# Tuning a helical minibinder for ribosomal protein uS11

The surface this binder covers on small ribosomal subunit protein uS11 is mostly a sheet of strands, with exposed tyrosines and a tryptophan among polar side chains. Around it lie loops and short helical stretches rich in glycine and positive charge. The binder, 94 residues long, lays its first and third helices across this patch.

Target sequence: MATVKKRKEKKSVYEGNVYIQATFNNTIVTVTDMKGNALSWASSGGLGFRGAKKSTPFAAQSVAETALQKAASYGLREVHVYVKGPGMGRENAIRSIGAMGLRVKSISDVTPIPHNGCRPRKTRRM

Starting binder: MNPEAMFNLIDLIDEKASKLEDRVIAYIDRQGKVTDEEYAEIFKEIDDSRLEILKAVDEINEEKTEEEKAKVVEMGMDEMKARVLKAAEVKMNQ

Predicted structure:
Amino acid sequence: MATVKKRKEKKSVYEGNVYIQATFNNTIVTVTDMKGNALSWASSGGLGFRGAKKSTPFAAQSVAETALQKAASYGLREVHVYVKGPGMGRENAIRSIGAMGLRVKSISDVTPIPHNGCRPRKTRRM
Amino acid sequence: MNPEAMFNLIDLIDEKASKLEDRVIAYIDRQGKVTDEEYAEIFKEIDDSRLEILKAVDEINEEKTEEEKAKVVEMGMDEMKARVLKAAEVKMNQ
């Protein structure tokens, strides 16, 4: 009855979020549950890419694959994707999610709008 | 859930890790290796970042328990440590 109770219990996360930050200098992929608790974290620097290679499409693919492989043990099947930054690797990182067999339920670009990002837009009528 | 706050945390961790990576690479360029004392100083700087990281985590989701927040902080600090160690490994093998 309790023969497996002492084993480390694996957290199960069926649905989660994937955050892709693709700057000109680095690519970072973070996988979380729906509450924002991190399951895995990978970056091009953490994989040993250096200099300009840290922001290439290949580095971005490698980072995404690494983060999703680390998260796979949680049973992840469905993800919401959030992307920030103009970097060259954002498309490759997104494509890697689908190639890993995960269902992408949504993709949202949260890159700040440069012309209006700093200005409040609320109360314009008064 | 606040995705902008999550990206702010990611930016914070990346910025701090990148500075420490540069520091350890420069140290190896001058000294040929990293001493236990230099690692201890770097890891102390990571540990001193705990409260700043916690502030960023607080912005992600108001419904997180203190235990959940602490785990996210710990993962961010672990990422910084792993990046420093990887940077040193790569540099030493080049």
């Amino acid at each position: 009855m309790a023969t497996v109770k002492k084993r480390k219990e694996k957290k199960s996360v069926y649905e989660g979020n994937v955050y892709i930050q693709a700057t000109f200098n680095n690519t970072i992929v973070t996988v979380t549950d729906m509450k924002g608790n991190a399951l895995s974290w990978a970056s091009s620097g953490g994989l040993g890419f250096r200099g300009a290679k840290k922001s290439t499409p290949f580095a971005a693919q490698s980072v995404a694959e690494t983060a999703l492989q680390k998260a796979a043990s949680y049973g992840l099947r469905e993800v919401h994707v959030y992307v920030k930054g103009p970097g060259m690797g954002r498309e490759n990182a997104i494509r890697s999610i689908g190639a890993m067999g995960l269902r992408v339920k949504s993709i949202s670009d949260v890159t700040p709008i440069p012309h209006n990002g700093c200005r409040p837009r609320k109360t314009r009528r008064m | 859930m606040n995705p902008e706050a999550m990206f702010n945390l990611i930016d914070l961790i990346d910025e701090k890790a990148s500075k420490l990576e540069d520091r350890v690479i420069a140290y190896i360029d001058r000294q040929g290796k990293v001493t236990d004392e230099e690692y201890a100083e770097i890891f102390k700087e990571i540990d001193d970042s705990r409260l700043e990281i916690l502030k960023a985590v607080d912005e992600i989701n108001e419904e997180k328990t203190e235990e959940e927040k602490a785990k996210v902080v710990e993962m961010g600090m672990d990422e910084m440590k792993a990046r420093v160690l990887k940077a040193a490994e790569v540099k030493m093998n080049q």

Every structure here is a prediction, and every verdict on binding is computed from those structures rather than measured. Each round mutates the current lead, initially the starting binder, and is judged against it.

## Round 1: G76A + A82L

What comes of enlarging two small residues in helix 3?

Result: Predicted affinity rises. Neither position had a lasting contact before, but A76 now rests against target W41 and L82 against target G46. Both probably fill empty space with nonpolar surface, and alanine also suits a helix better than glycine, though their shares of the credit cannot be separated. This design becomes the current lead.

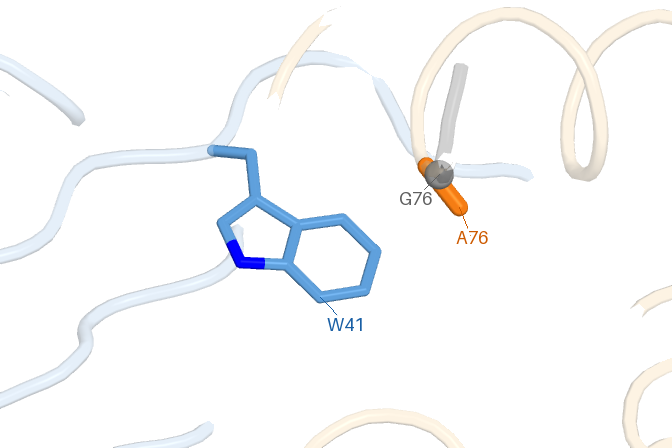
G76A beside target W41, with the old side chain in gray, the new one in orange and target residues in blue. Only one of the repeated predictions is pictured each time, with dashes for its possible hydrogen bonds; the text follows the consensus of the predictions, so the two can differ.

## Round 2: E63D + E68D

Does it matter if a loop glutamate and a helix 3 glutamate are shortened?

Result: The pair is predicted to be neutral. Position 63 gives up a faint contact with target K35. D68 stays against target N37 but loses the salt bridge to K35, suggesting that this bridge is dispensable. The current lead stands.

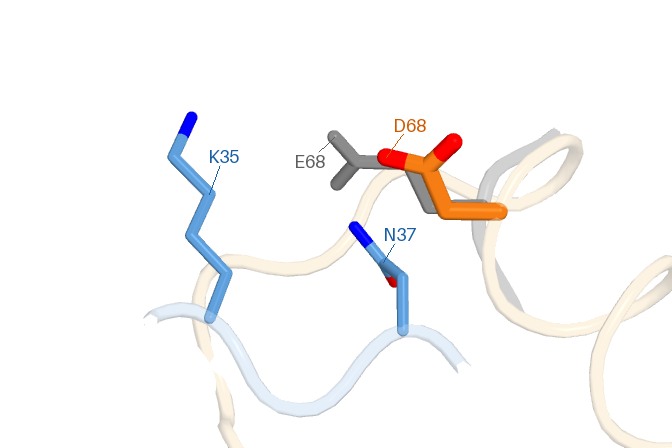
E68D with target K35 and N37.

## Round 3: K64E + V72L

How does a charge reversal in the loop fare alongside a larger residue in helix 3?

Result: Computed binding goes down. Binder K64 hydrogen-bonded to target N37 and the backbone of K35 and G36, whereas E64 only grazes them. L72 sits against target A38 instead of N37, and binder E68 loses its salt bridge. An acid near E68 may unsettle this region, or the leucine may crowd it. Neither is kept.

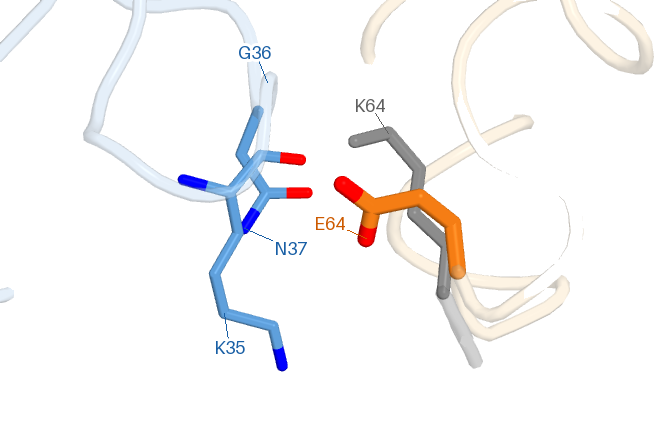
K64E with target K35, G36 and N37.

## Round 4: P3H

What happens when histidine replaces the proline near the start of helix 1?

Result: This design is predicted to bind more tightly. Proline simply leaned on target Y82, while histidine lies against both Y19 and Y82 and hydrogen-bonds to each. A polar ring plausibly suits tyrosines because it can engage their rings as well as their hydroxyls. P3H joins the current lead.

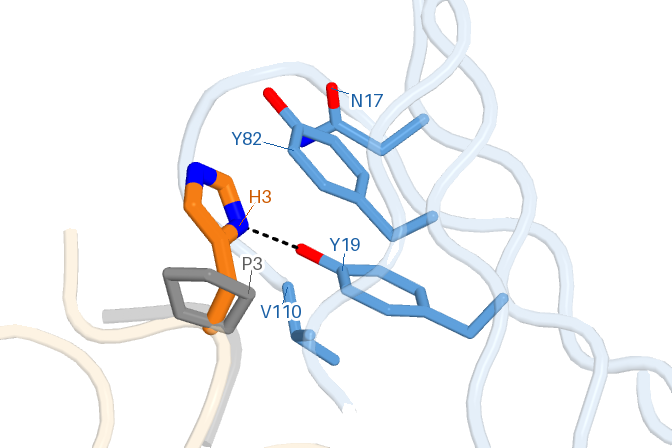
P3H among target N17, Y19, Y82 and V110.

## Round 5: E21Y + E68Q

What if an acid in each of helices 1 and 3 loses its charge?

Result: Predicted affinity falls sharply. Binder E21 formed salt bridges with target R50 and K54, but tyrosine only brushes F49 and K54. Q68 loses the bridge to target K35. Since that bridge went at no evident cost in round 2, position 21 is the likelier culprit. Both mutations are dropped.

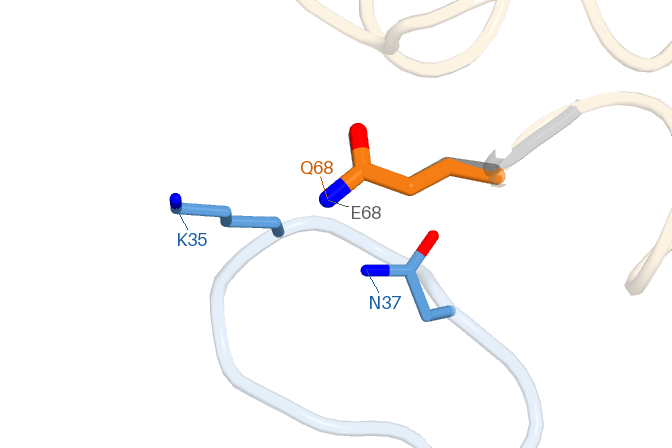
E68Q with target K35 and N37.

## Round 6: I10H + N61S

How does histidine do in helix 1, paired with serine in the loop?

Result: The pair is predicted to impair binding. H10 retains isoleucine's contacts with target Y19, Q21, I28 and W41, and adds hydrogen bonds to Q21 and T30. S61 loses asparagine's bond to the target K35 backbone. That loss, or the cost of burying a polar ring, may outweigh the new bonds. The current lead is unchanged.

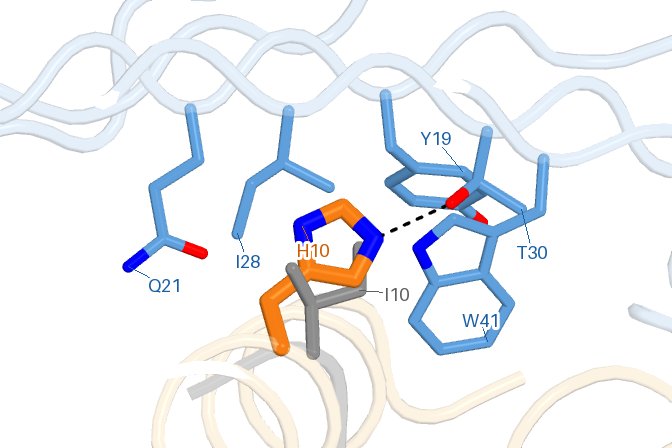
I10H among target Y19, Q21, I28, T30 and W41.

## Round 7: F7L + L9S

What follows from shrinking two hydrophobic residues in helix 1?

Result: Computed binding goes down steeply. Binder F7 spanned target Y19, I20, Q21, Y82, V83, K84 and V110, and leucine no longer reaches I20, Y82 or V83. Serine at 9 abandons target W41, as does binder A76. Either mutation could be costly, since both remove nonpolar coverage, and neither is carried forward.

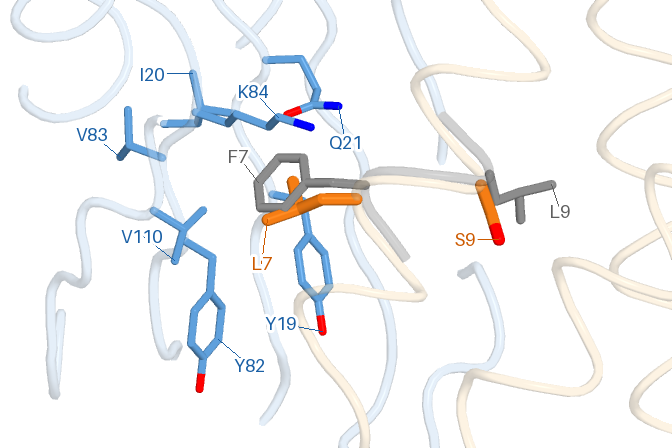
F7L and L9S, with target Y19, I20, Q21, Y82, V83, K84 and V110.

## Round 8: E15K + I25V

Do a charge reversal and a trimmed isoleucine in helix 1 make a difference?

Result: Predicted affinity holds steady. Position 15 has no persistent contact with either charge, and position 25 only skims target R50 in both forms, so both appear peripheral. Binder D11 also loses its salt bridge to target K84 without apparent penalty. The current lead stays.

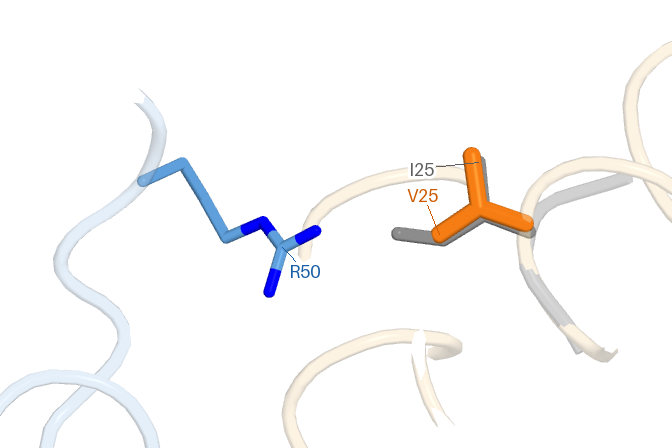
I25V near target R50.

## Round 9: D11E + R83M

What does a longer acid in helix 1 do when methionine replaces an arginine in helix 3?

Result: Weaker binding is predicted. E11 preserves the hydrogen bond to target Q21 and the salt bridge to K84. M83 settles against target S43 and removes a positive charge from beside target K54. These changes look harmless or helpful, so the contacts do not explain the decline. The pair is discarded.

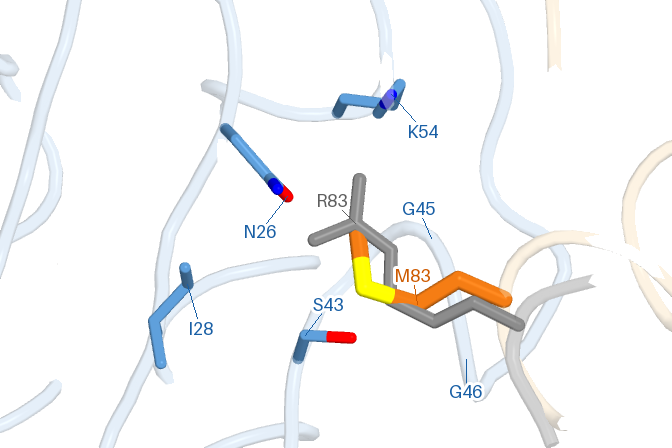
R83M with target N26, I28, S43, G45, G46 and K54.

## Round 10: K64L

What is the effect of leucine in place of the loop lysine?

Result: Computed binding is about the same. Leucine touches target K35 but makes none of lysine's hydrogen bonds to K35, G36 and N37. Those bonds evidently add little net benefit, perhaps because water competes for them, so their loss alone is unlikely to explain round 3. The current lead keeps K64.

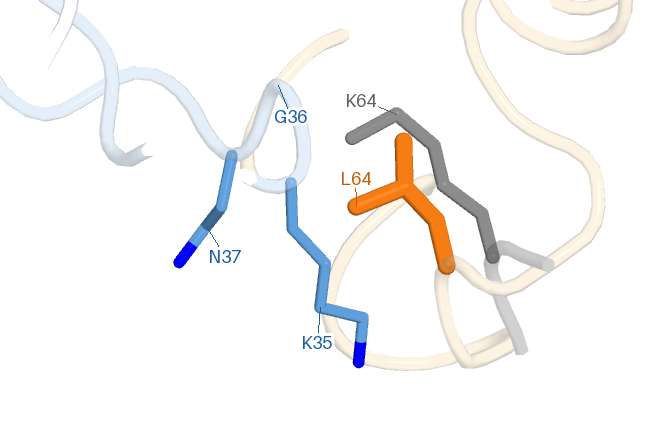
K64L with target K35, G36 and N37.

## Round 11: M1Q + E68Q

How does glutamine fare at both the N-terminus and position 68?

Result: The combination is predicted to be deleterious. Q1 loses methionine's contact with target G36, while Q68 loses the K35 salt bridge and hardly reaches N37. Similar losses were tolerated in round 2, so the cause may lie farther off, where binder I10 slips from target Y19 and A76 from W41. Neither mutation is retained.

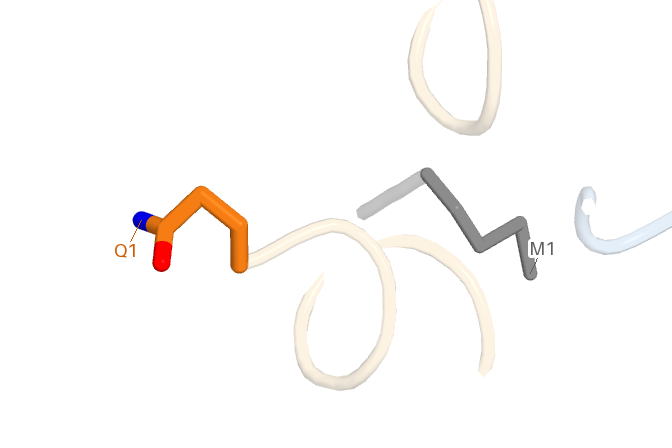
M1Q, with the old binder laid onto the new pose and no target residue near enough to draw.

## Round 12: I10F

What does an aromatic ring do at position 10 of helix 1?

Result: The design is predicted to bind far more weakly. Phenylalanine still meets target Y19, Q21 and W41, but trades I28 for T30. Together with the histidine in round 6, this suggests that the site fits a branched aliphatic side chain better than a flat ring. I10 stays.

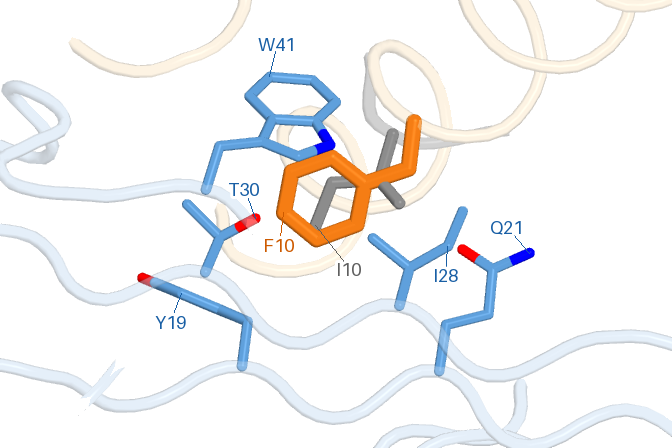
I10F among target Y19, Q21, I28, T30 and W41.

## Round 13: R83Y + K86H

What if rings replace two basic residues in helix 3?

Result: Predicted affinity falls a long way. Y83 removes the like-charge pairing with target K54, hydrogen-bonds to N26 and lies against S43 and G45. H86 bonds to the target G46 backbone but loses lysine's contact with G48. Rigid rings may fit this glycine-rich stretch less well than flexible chains, although the contacts hardly account for so large a drop. The current lead stands.

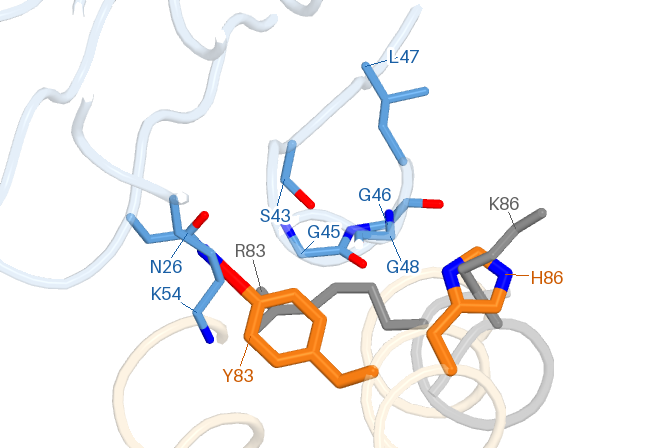
R83Y and K86H with target N26, S43, G45, G46, L47, G48 and K54.

## Round 14: K64M

How does methionine compare with lysine in the loop?

Result: The mutation is predicted to be neutral. M64 lies along target K35, G36 and N37 without lysine's hydrogen bonds. As with leucine, nonpolar contact seems an even trade here. The current lead again keeps K64.

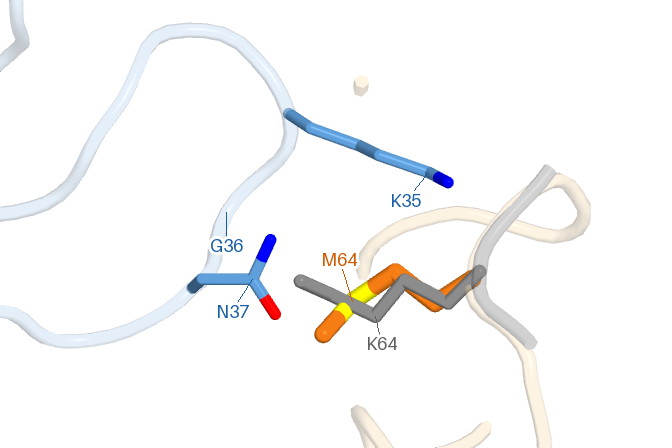
K64M with target K35, G36 and N37.

## Round 15: L9A

What happens when leucine 9 of helix 1 is cut back to alanine?

Result: Computed binding goes down markedly. Alanine cannot reach target W41, and other contacts go too: binder A76 with W41, I10 with Y19 and M6 with T32. Leucine probably both covers the tryptophan and helps seat the helices, which would also fit round 7. L9 is retained.

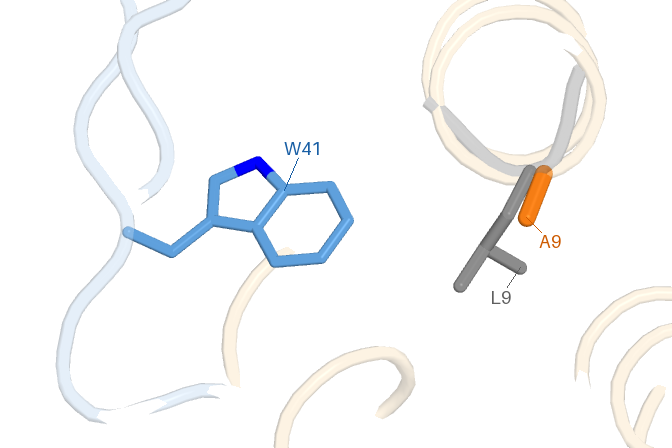
L9A beside target W41.

## Round 16: M6Y + D11Y

What do two tyrosines bring to helix 1?

Result: They are predicted to impair binding severely. Y6 keeps methionine's contacts with target Y19 and T32, adds T30 and hydrogen-bonds to the G36 backbone. Y11 loses the salt bridge to target K84 and holds Q21 only by a backbone hydrogen bond. Helix 3 also sheds contacts with target L39, W41 and G46, so the added bulk may shift the whole binder. Both are dropped.

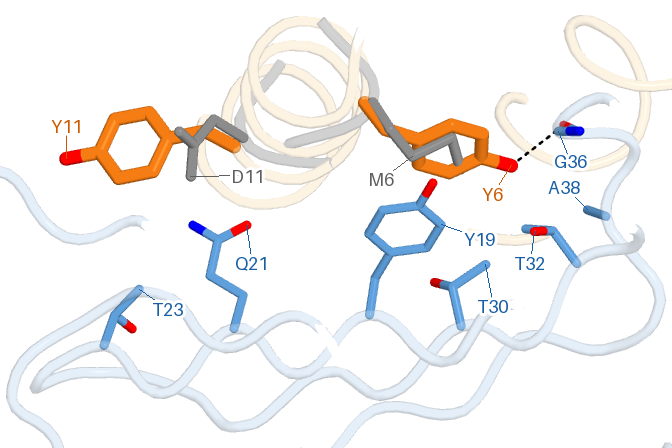
M6Y and D11Y with target Y19, Q21, T23, T30, T32, G36 and A38.

## Round 17: E21N

How does a short, uncharged amide do at position 21 of helix 1?

Result: Predicted affinity falls steeply. The salt bridges to target R50 and K54 vanish, and asparagine finds no regular partner. This single mutation supports the suspicion from round 5 that the basic patch needs an acid opposite it. E21 remains.

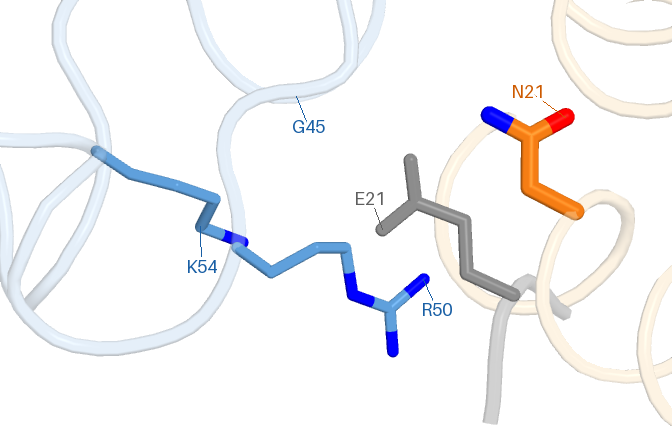
E21N with target G45, R50 and K54.

## Round 18: I13V + K64M

What comes of a smaller branched residue in helix 1 together with methionine in the loop?

Result: The pair is predicted to be beneficial. V13 touches target W41 just as isoleucine did, and M64 again exchanges hydrogen bonds for close contact along target K35, G36 and N37. K64M alone was neutral, which points to I13V, at least in this combination. Valine may ease crowding around W41, though the contacts do not establish that. Both enter the current lead.

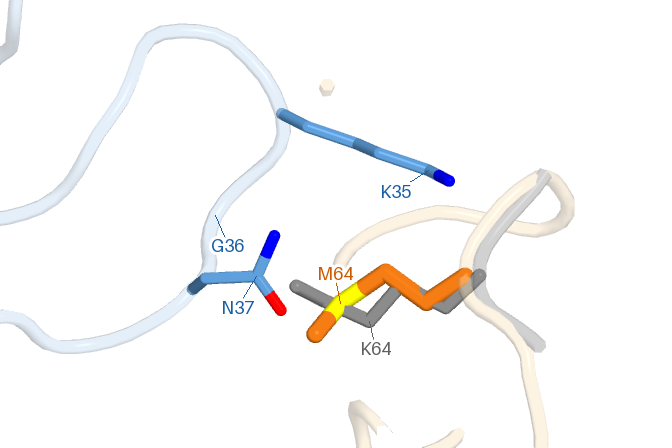
K64M beside target K35, G36 and N37.

## Round 19: E63V + K86H

How does valine in the loop combine with histidine in helix 3?

Result: Much weaker binding is predicted. V63 touches target K35 but loses a backbone hydrogen bond to it. H86 bonds to the target G46 backbone while giving up L47 and G48. K86H has now appeared in two steep declines, making it a suspect, though it is never tested alone. The current lead is kept.

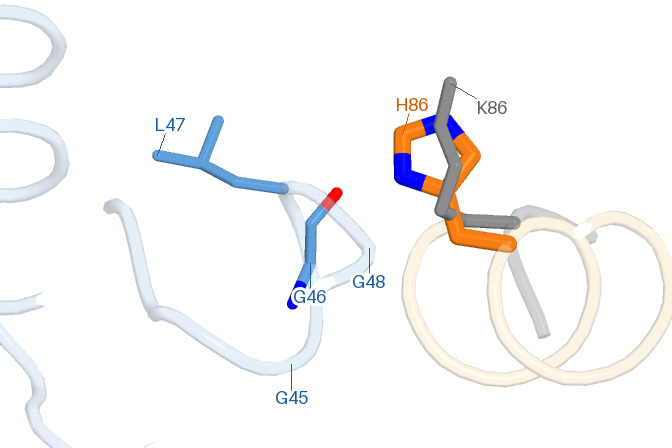
K86H with target G45, G46, L47 and G48.

## The final design

The best design is the one from round 18. It carries P3H, I13V, K64M, G76A and A82L, has a confidently modelled interface, and is predicted to bind far more tightly than the starting binder.

Final binder: MNHEAMFNLIDLVDEKASKLEDRVIAYIDRQGKVTDEEYAEIFKEIDDSRLEILKAVDEINEEMTEEEKAKVVEMAMDEMKLRVLKAAEVKMNQ

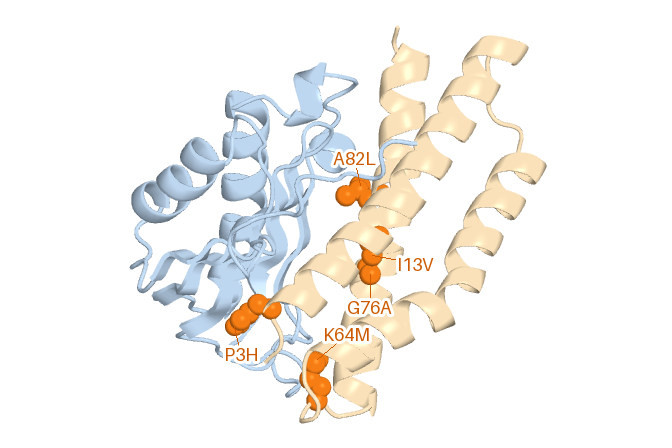
The final complex, with the target in pale blue, the binder in pale orange and side chains that differ from the start as orange spheres.

## What uS11 wants from a binder

The predictions favor closely fitted nonpolar side chains around target W41: leucine at binder position 9, isoleucine at 10 and valine at 13, with M75 and A76 approaching from helix 3. A76 is favored together with L82, which covers target G46. Fit appears to matter more than bulk, since both shrinking L9 and putting a ring at 10 lower predicted affinity.

Across the sheet, they favor histidine at binder position 3 to engage target Y19 and Y82, along with the broad ring of F7, although F7 is never mutated alone. The clearest charge requirement is glutamate at 21, facing target R50 and K54. Positions 15 and 25 look permissive, and 64 accepts lysine, leucine or methionine.

The predictions argue against removing the acid at 21 or the leucine at 9 and, on evidence from pairs only, against tyrosines at 6 and 11, rings at 83 and 86, and glutamine at 68. Extra hydrogen bonds are no guarantee here, as several designs gain them while computed binding goes down.